The target is an NADPH-dependent FMN reductase-like domain-containing protein.

Target sequence: MKLHIITCSTRPGRIGPYVAKWFSEVAVQHGKFEVVPVDLAEFNLPVYDEPEHPIRQQYQHVHTKNWAASVSAADAYVFVTPEYNFGPPPSLLNALNYVYKEWNYKPAGIVSYGGISGGLRSAQILKQTLTTLKIMPMMEAVAIQNVSTLISEHKQFMPSEHHTSSAVTMLNELYKWAQALKTLR

Starting minibinder: GPLTTSEALRWWLGEYRGVFALTKASIKAAGKEDDPDSIARVEFMEANIAEIERLIAEWEPKDEAARNS

Computed backbone of the complex, before any changes:
């Protein structure tokens, strides 16, 4: 089963790639999924520009078709996401809005990061959005408090033991849900 | 034991009903119950609930048969 680990921040100077690299390494070592790194920034999605409702899958733009193909290929997702002003980044909300059926009947984990909250406010808002897309958000998650203090001078995320333990717990649950939901697809 | 398809669907249905209740409450608070876009949103969410209920009914006996085989 393919796990897409999506770096959701797109701004210059973002730290999302360092967190996503760490999580990808944990997921490869965990060994239950074929790990596919996905960098949302590389898709160059403008603010939503499709004329038809995404449920019809009548995509006009190459960027939408490329994104739809990436989303469709996954059996499960992990969203590696910051918290911007208590919420998910606009780039993530925009990407979620571009397609509909490609998301359906797939589980997702959230790796959130930020300041004192560890991105938990963003993660909670995101779960409601994911549920409306028929994505099954896991209760098990990773929340990284004060993430800027955990980035080394060599651009590496430096986890604590509880970060790695939480990641393994989430991956175990995600695998069970991915197996159960794949029967519907 | 492994999570069954019908167990996953039942959990998801519980979550979706929660989001549906929030959607209806927001429409009511805004006074938009007669708005065509609000009506369409409610109908779309009702159809999703009905489809998941149908899938649960389809998969429960399959999951039980697999357990007993």
């Amino acid at each position: 089963m393919k796990l897409h680990i999506i770096t959701c921040s797109t701004r210059p100077g973002r730290i999302g790639p360092y967190v996503a690299k760490w999580f990808s390494e944990v997921a490869v070592q965990h060994g239950k999924f074929e790990v596919v790194p996905v960098d949302l920034a590389e898709f160059n999605l403008p603010v939503y520009d499709e004329p038809e409702h995404p449920i019809r899958q009548q995509y006009q733009h190459v960027h939408t078709k490329n994104w739809a193909a990436s989303v469709s290929a996954a059996d499960a997702y992990v969203f590696v996401t910051p918290e911007y002003n208590f919420g998910p980044p606009p780039s993530l909300l925009n990407a979620l809005n571009y397609v509909y059926k490609e998301w359906n009947y797939k589980p997702a984990g959230i790796v959130s990061y930020g300041g004192i909250s560890g991105g938990l406010r963003s993660a909670q808002i995101l779960k409601q959005t994911l549920t409306t897309l028929k994505i099954m958000p896991m209760m098990e998650a990773v929340a990284i408090q004060n993430v800027s203090t955990l980035i080394s001078e060599h651009k590496q995320f430096m986890p604590s033991e509880h970060h790695t333990s939480s990641a393994v717990t989430m991956l175990n649950e995600l695998y069970k849900w991915a197996q159960a939901l794949k029967t519907l697809r | 034991g492994p999570l069954t398809t019908s167990e996953a669907l039942r959990w998801w249905l519980g979550e979706y009903r929660g989001v549906f209740a929030l959607t209806k409450a927001s429409i009511k608070a805004a006074g938009k119950e007669d708005d065509p876009d609000s009506i369409a949103r409610v109908e779309f969410m009702e159809a999703n609930i009905a489809e998941i209920e149908r899938l649960i009914a389809e998969w429960e006996p399959k999951d039980e048969a697999a357990r007993n085989s």

Every structure and outcome here is a computed prediction, and none rests on a binding measurement.

Q: The starting binder is the first baseline. Its Leu3, in the N-terminal loop, lies against target Trp177 and Ala180, and its Ala8, in helix 1, against Trp177. What does p.Leu3Tyr/p.Ala8Val do?

A: Predicted affinity is much higher, and this becomes the baseline. Tyr3 hydrogen-bonds to target Glu173 and rests on Glu173, Lys176 and Trp177, while Val8 reaches Trp177, Ala180 and Leu181. Farther away, binder Asn48 gains a hydrogen bond to target Tyr100. Fuller coverage of this target helix probably helps, though neither mutation can be credited alone.

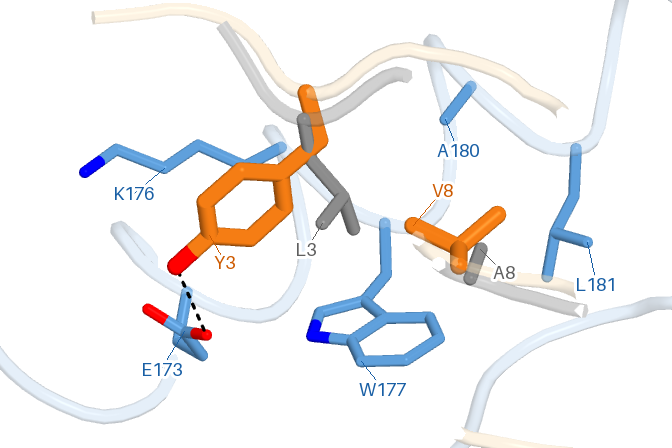
p.Leu3Tyr/p.Ala8Val beside target Glu173, Lys176, Trp177, Ala180 and Leu181, with old side chains gray, new ones orange and target residues blue. In every panel, a dashed line is a polar contact in that particular model; the text counts only contacts that most of the models share.

Q: Binder Leu9 touches target Tyr105 and Leu184, and Leu55, in helix 2, also meets Tyr105. How does p.Leu9Trp/p.Leu55Met fare?

A: The design is expected to be a far weaker binder, so the baseline stays. No reliable complex emerges, leaving no new contacts to inspect. Tryptophan may be too bulky for the space leucine fills, but the flexible methionine could also contribute.

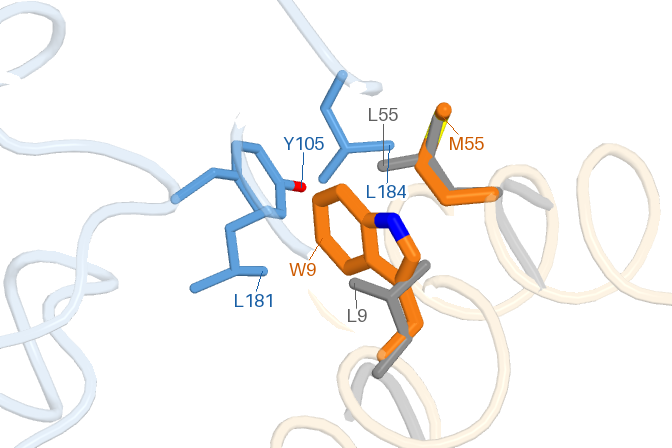
p.Leu9Trp/p.Leu55Met laid onto the earlier design's pose, near target Tyr105, Leu181 and Leu184.

Q: Binder Tyr3 contacts target Glu173, Lys176 and Trp177, and Leu55 sits against target Tyr105. What follows from p.Tyr3Leu/p.Leu55Met?

A: Computed binding goes down sharply, and both mutations are dropped. The binder's placement is uncertain. Leucine cannot make tyrosine's hydrogen bond, yet the starting design docked with Leu3. Since Met55 appears in the previous design too, it is also a suspect.

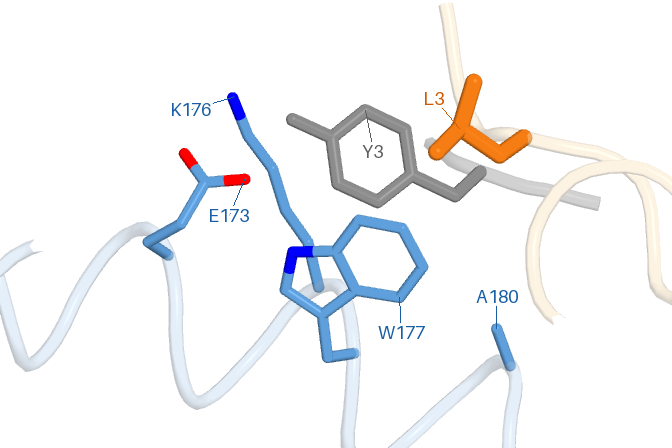
p.Tyr3Leu with target Glu173, Lys176, Trp177 and Ala180.

Q: Binder Val8 nestles among target Trp177, Ala180 and Leu181, while Leu55 covers target Tyr105. What is the effect of p.Val8Ser/p.Leu55Arg?

A: This design is predicted to bind far more weakly and is set aside. It finds no convincing binding position. Both mutations put polar groups where hydrocarbon met the target, and burying a hydroxyl or a charge without a partner is probably costly.

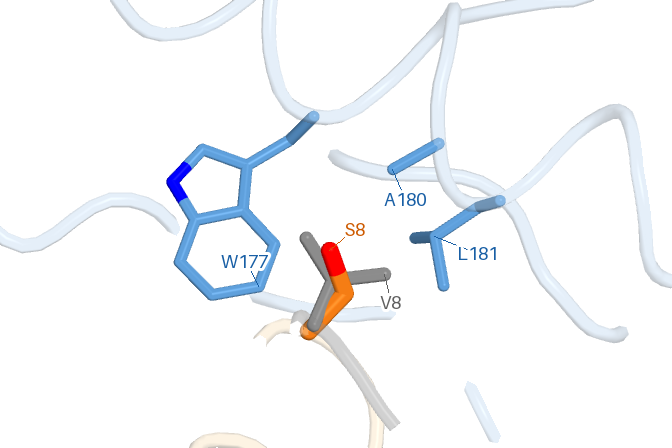
p.Val8Ser with target Trp177, Ala180 and Leu181.

Q: In binder helix 1, Leu9 meets target Tyr105 and Leu184, and Val19 meets Thr131. What happens with p.Leu9Ile/p.Val19Ile?

A: Predicted affinity is much lower, and the baseline holds. The complex cannot be modelled with confidence. Both mutations preserve hydrophobicity, so shape may be the issue: isoleucine branches closer to the backbone than leucine and is larger than valine. Their effects cannot be separated.

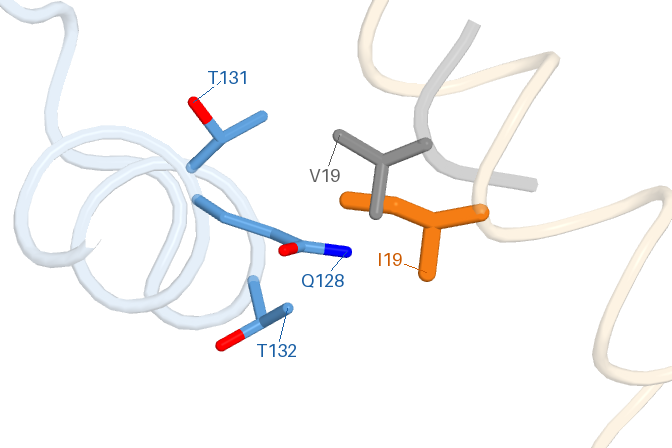
p.Val19Ile with target Gln128, Thr131 and Thr132.

Q: Binder Val8 touches target Trp177, Ala180 and Leu181. One turn along, Trp12 spans target Tyr105, Lys134, Ile135, Met136 and Leu181. Where does p.Val8Ala/p.Trp12Leu lead?

A: The design is predicted to bind more tightly and becomes the baseline. Ala8 keeps Trp177 and Leu181, and Leu12 keeps Tyr105 and Lys134. Binder Trp11 leaves target Trp177, while binder Tyr16 gains target Thr132 and Lys134. The smaller side chains may let helix 1 settle better even though they touch less. Val8 is evidently dispensable in this setting.

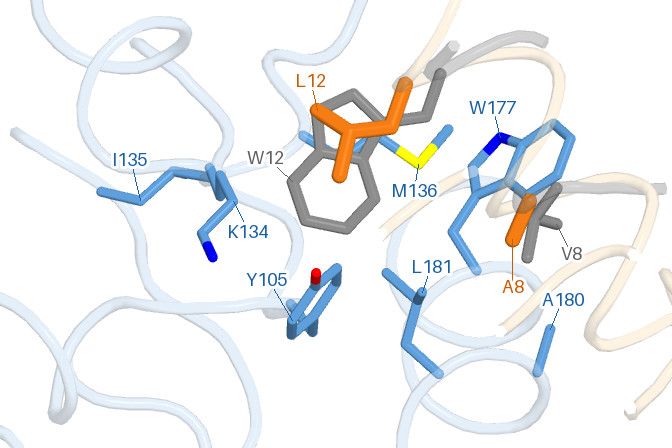
p.Val8Ala/p.Trp12Leu with target Tyr105, Lys134, Ile135, Met136, Trp177, Ala180 and Leu181.

Q: Binder Tyr3 hydrogen-bonds to target Glu173 beside Lys176 and Trp177. Phe44, in helix 2, leans on target Ile55 and Tyr100. How does p.Tyr3His/p.Phe44Trp compare?

A: Computed binding is about the same, and the baseline is kept. His3 still bonds to Glu173 and touches Lys176 and Trp177, and Trp44 has phenylalanine's partners. Binder Tyr16 loses target Thr132, and binder Asn48 loses its bond to Tyr100. Each new ring seems able to do much of the old one's job.

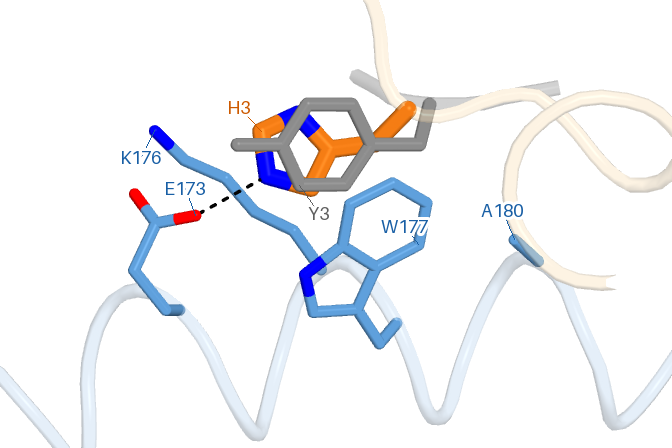
p.Tyr3His with target Glu173, Lys176, Trp177 and Ala180.

Q: Binder Leu12 rests on target Tyr105 and Lys134, and Asn48, in helix 2, hydrogen-bonds to target Tyr100 and Lys134. What comes of p.Leu12Gln/p.Asn48Trp?

A: A much weaker binder is expected, so neither mutation is kept. There is no trustworthy pose to examine. Glutamine makes a hydrophobic contact polar, and tryptophan puts a large ring where a small amide made hydrogen bonds. Either could disturb the fit around Lys134.

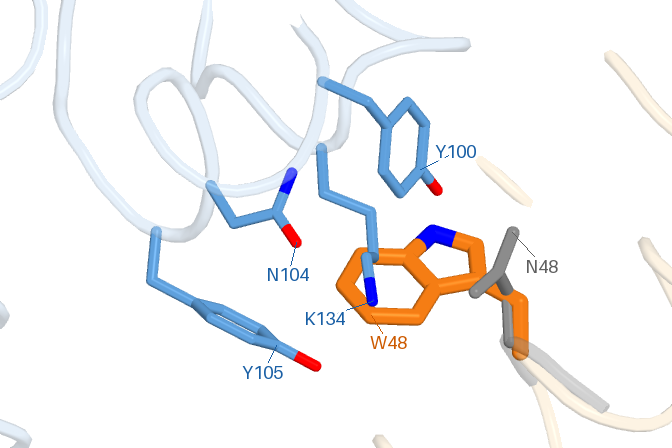
p.Asn48Trp laid onto the earlier design's pose, near target Tyr100, Asn104, Tyr105 and Lys134.

Q: Binder Ala8 faces target Trp177 and Leu181, and Phe44 faces target Ile55 and Tyr100. What does p.Ala8Ile/p.Phe44Ile do?

A: Computed binding goes down steeply, leaving the baseline in place. Ile8 adds target Ala180, binder Trp11 regains Trp177, and binder Leu12 reaches target Met136. Ile44, however, only grazes target His53 and Tyr100. Losing the aromatic ring's reach is a plausible cause, although Ile8 may also crowd its site.

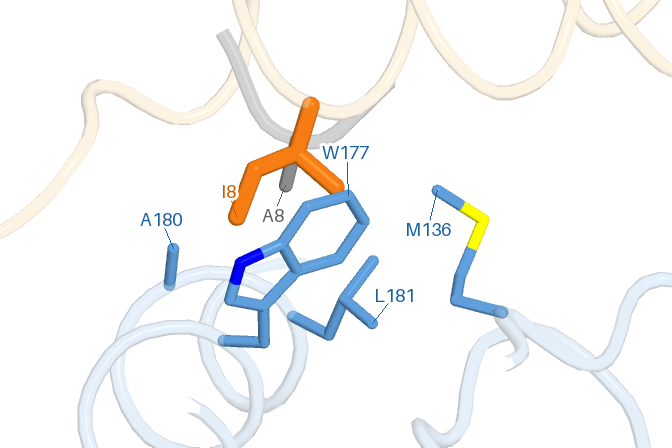
p.Ala8Ile with target Met136, Trp177, Ala180 and Leu181.

Q: With binder Ala8 still against target Trp177 and Leu181, and Phe44 against target Ile55 and Tyr100, how does p.Ala8Lys/p.Phe44Trp fare?

A: Predicted affinity is far lower, and the design is discarded. Its docking is unresolved. Trp44 was tolerated alongside His3, which points to Lys8: a long, charged side chain probably suits this hydrophobic spot poorly.

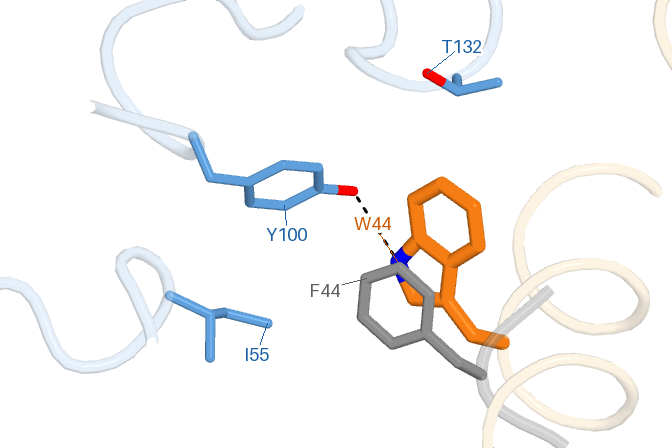
p.Phe44Trp with target Ile55, Tyr100 and Thr132.

Q: Binder Trp11, in helix 1, now lies on target Met136, Pro137 and Met139, while Asn48 hydrogen-bonds to target Tyr100 and Lys134. What is the effect of p.Trp11Ile/p.Asn48Asp?

A: This is expected to be a stronger binder, and it takes over as the baseline. Ile11 rests on target Trp177. Asp48 keeps the bond to Tyr100 and forms a salt bridge with Lys134. Binder Leu12 and Glu15 pick up target Met136, and binder Phe44 picks up target His53. The charge pairing and the repacking around Met136 may both help.

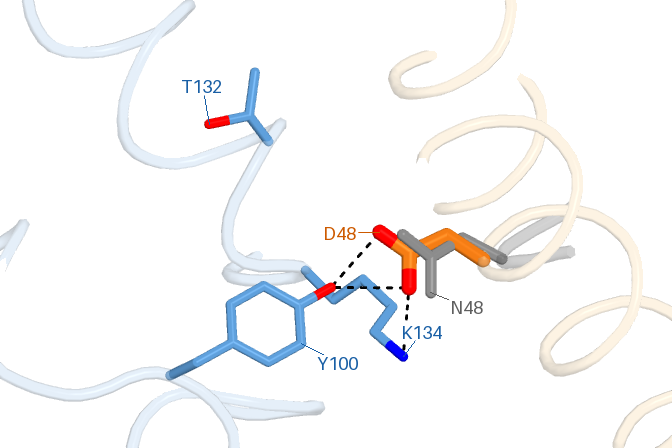
p.Asn48Asp with target Tyr100, Thr132 and Lys134.

Q: Binder Tyr3 engages target Glu173, Lys176 and Trp177, and Trp59, in helix 2, covers target Thr183 and Leu184. What follows from p.Tyr3Pro/p.Trp59Phe?

A: The design is predicted to bind much more weakly and is not carried forward. Pro3 touches only Trp177, with binder Pro2 now meeting Lys176. Phe59 keeps tryptophan's partners. The lost ring and hydrogen bond at position 3 may matter, though the smaller ring at 59 could cost something too.

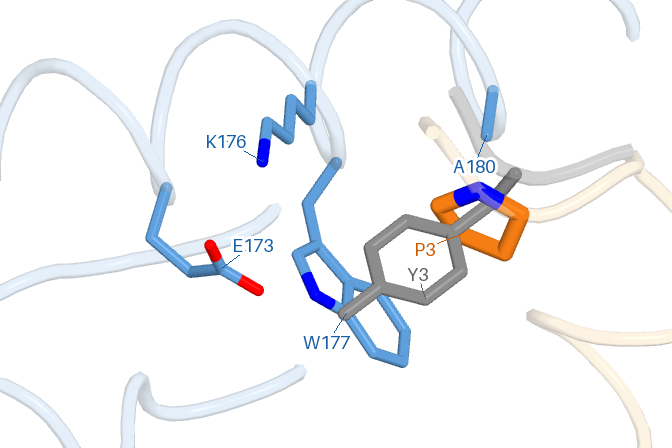
p.Tyr3Pro with target Glu173, Lys176, Trp177 and Ala180.

Q: Binder Ala8 adjoins target Trp177 and Leu181. Glu51, in helix 2, touches and hydrogen-bonds to target Tyr105 and forms a salt bridge with Lys134. What happens with p.Ala8Leu/p.Glu51Tyr?

A: Computed binding goes down a long way, and the baseline stands. No dependable arrangement of the chains is found. Tyrosine cannot supply the salt bridge, and leucine may overfill position 8, where only alanine and valine have appeared in improved designs.

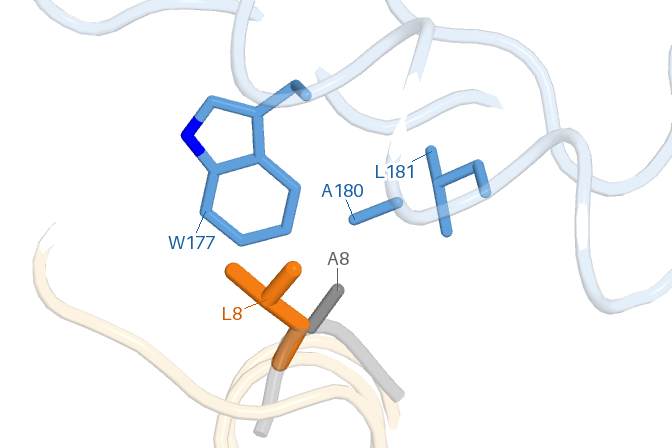
p.Ala8Leu with target Trp177, Ala180 and Leu181.

Q: Binder Val19 touches target Thr131, and Leu55 touches target Tyr105. How does p.Val19Lys/p.Leu55Tyr compare?

A: Predicted affinity is essentially unchanged, so the baseline remains. Lys19 shifts to target Thr132, and Tyr55 keeps Tyr105 and adds target Leu184. Binder Tyr3 loses its bond to target Glu173 and its contacts with Lys176 and Trp177, but the backbone of binder Gly1 bonds to Glu173 and binder Pro2 meets Trp177. Gains and losses may cancel, and Tyr3's contacts appear replaceable.

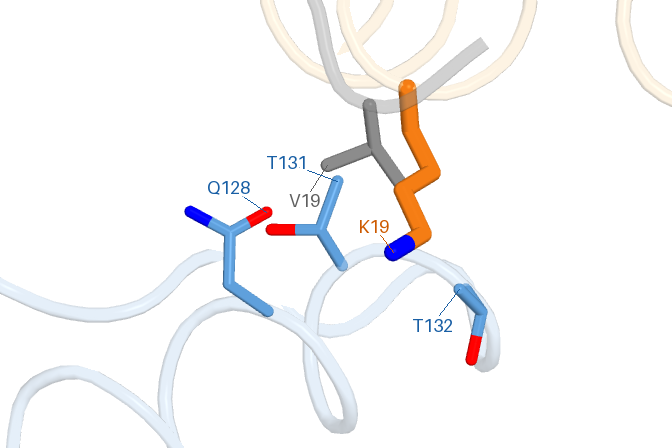
p.Val19Lys with target Gln128, Thr131 and Thr132.

Q: Binder Leu9 sits against target Tyr105 and Leu184, and Asp48 pairs with target Tyr100 and Lys134. What comes of p.Leu9Phe/p.Asp48Gln?

A: A far weaker binder is expected, and both mutations are left behind. The prediction settles on no clear pose. Glutamine removes the charge and lengthens the side chain. Neutral Asn48 worked earlier, so charge alone seems an incomplete explanation, and the extra length or the bulk of Phe9 may be involved.

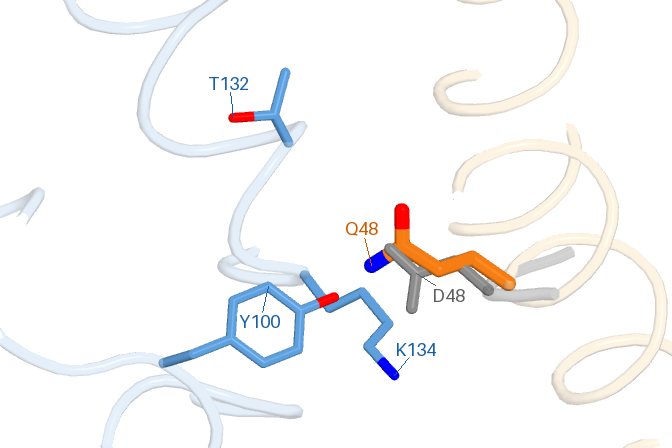
p.Asp48Gln laid onto the earlier design's pose, near target Tyr100, Thr132 and Lys134.

Q: Binder Gly1 just brushes target Lys176, and Val19 rests on target Thr131. What does p.Gly1Gln/p.Val19Ser do?

A: The design is predicted to bind more weakly and does not replace the baseline. Gln1 remains at the fringe of Lys176, while Ser19 hydrogen-bonds to Thr131. That bond may not repay the lost valine packing, and serine tends to destabilize helices, though Gln1 cannot be ruled out.

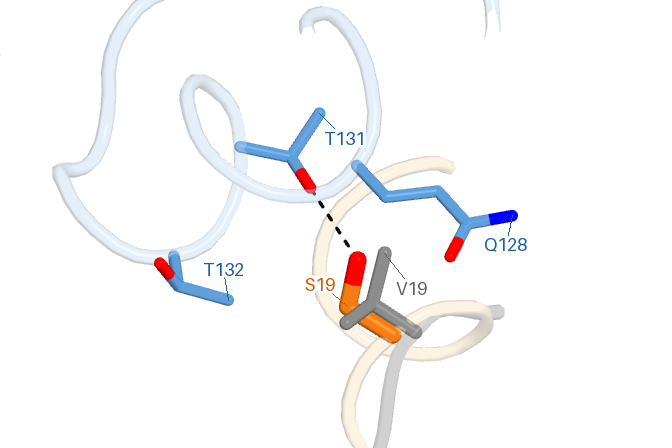
p.Val19Ser with target Gln128, Thr131 and Thr132.

The best design overall differs from the start by p.Leu3Tyr/p.Trp11Ile/p.Trp12Leu/p.Asn48Asp. Its predicted affinity is much higher, and its interface is modelled with confidence.

Best design: GPYTTSEALRILLGEYRGVFALTKASIKAAGKEDDPDSIARVEFMEADIAEIERLIAEWEPKDEAARNS

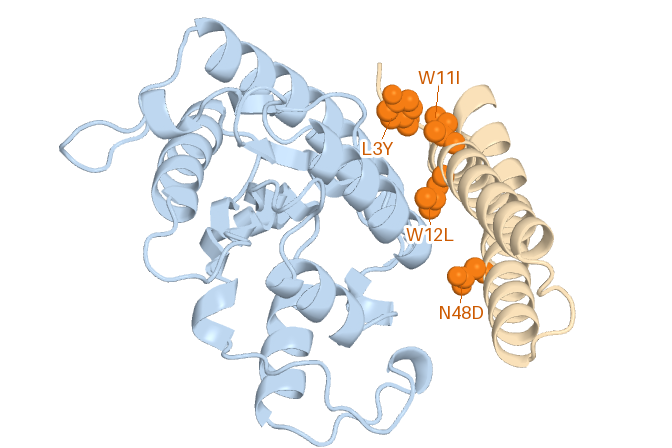
The whole final complex, with the target pale blue, the binder pale orange and side chains that differ from the start as orange spheres.

Because mutations came in pairs, preferences at single positions are inferences. Along the target helix bearing Trp177, the predictions favor a hydrogen-bonding ring, tyrosine or histidine, at binder position 3, a small nonpolar residue at 8 and isoleucine at 11. Binder Thr5, never varied, hydrogen-bonds to target Thr183 and the Ala180 backbone, and binder Trp59 covers Thr183 and Leu184.

Around target Tyr105, they favor leucine at binder positions 9, 12 and 55, with tyrosine tolerated at 55. Target Lys134 is best served by acidic Asp48 and Glu51 on the binder, which also bond to target Tyr100 and Tyr105, respectively. Binder position 44 needs an aromatic ring against target Ile55 and Tyr100, while binder Tyr16 and Val19 cover target Thr131.

The predictions argue against large or polar residues at binder position 8, replacing Leu9, proline at 3, glutamine at 12, serine at 19, isoleucine at 44, longer neutral side chains at 48 or 51, and methionine or arginine at 55. Overall, they favor close fit and matched charge over bulk.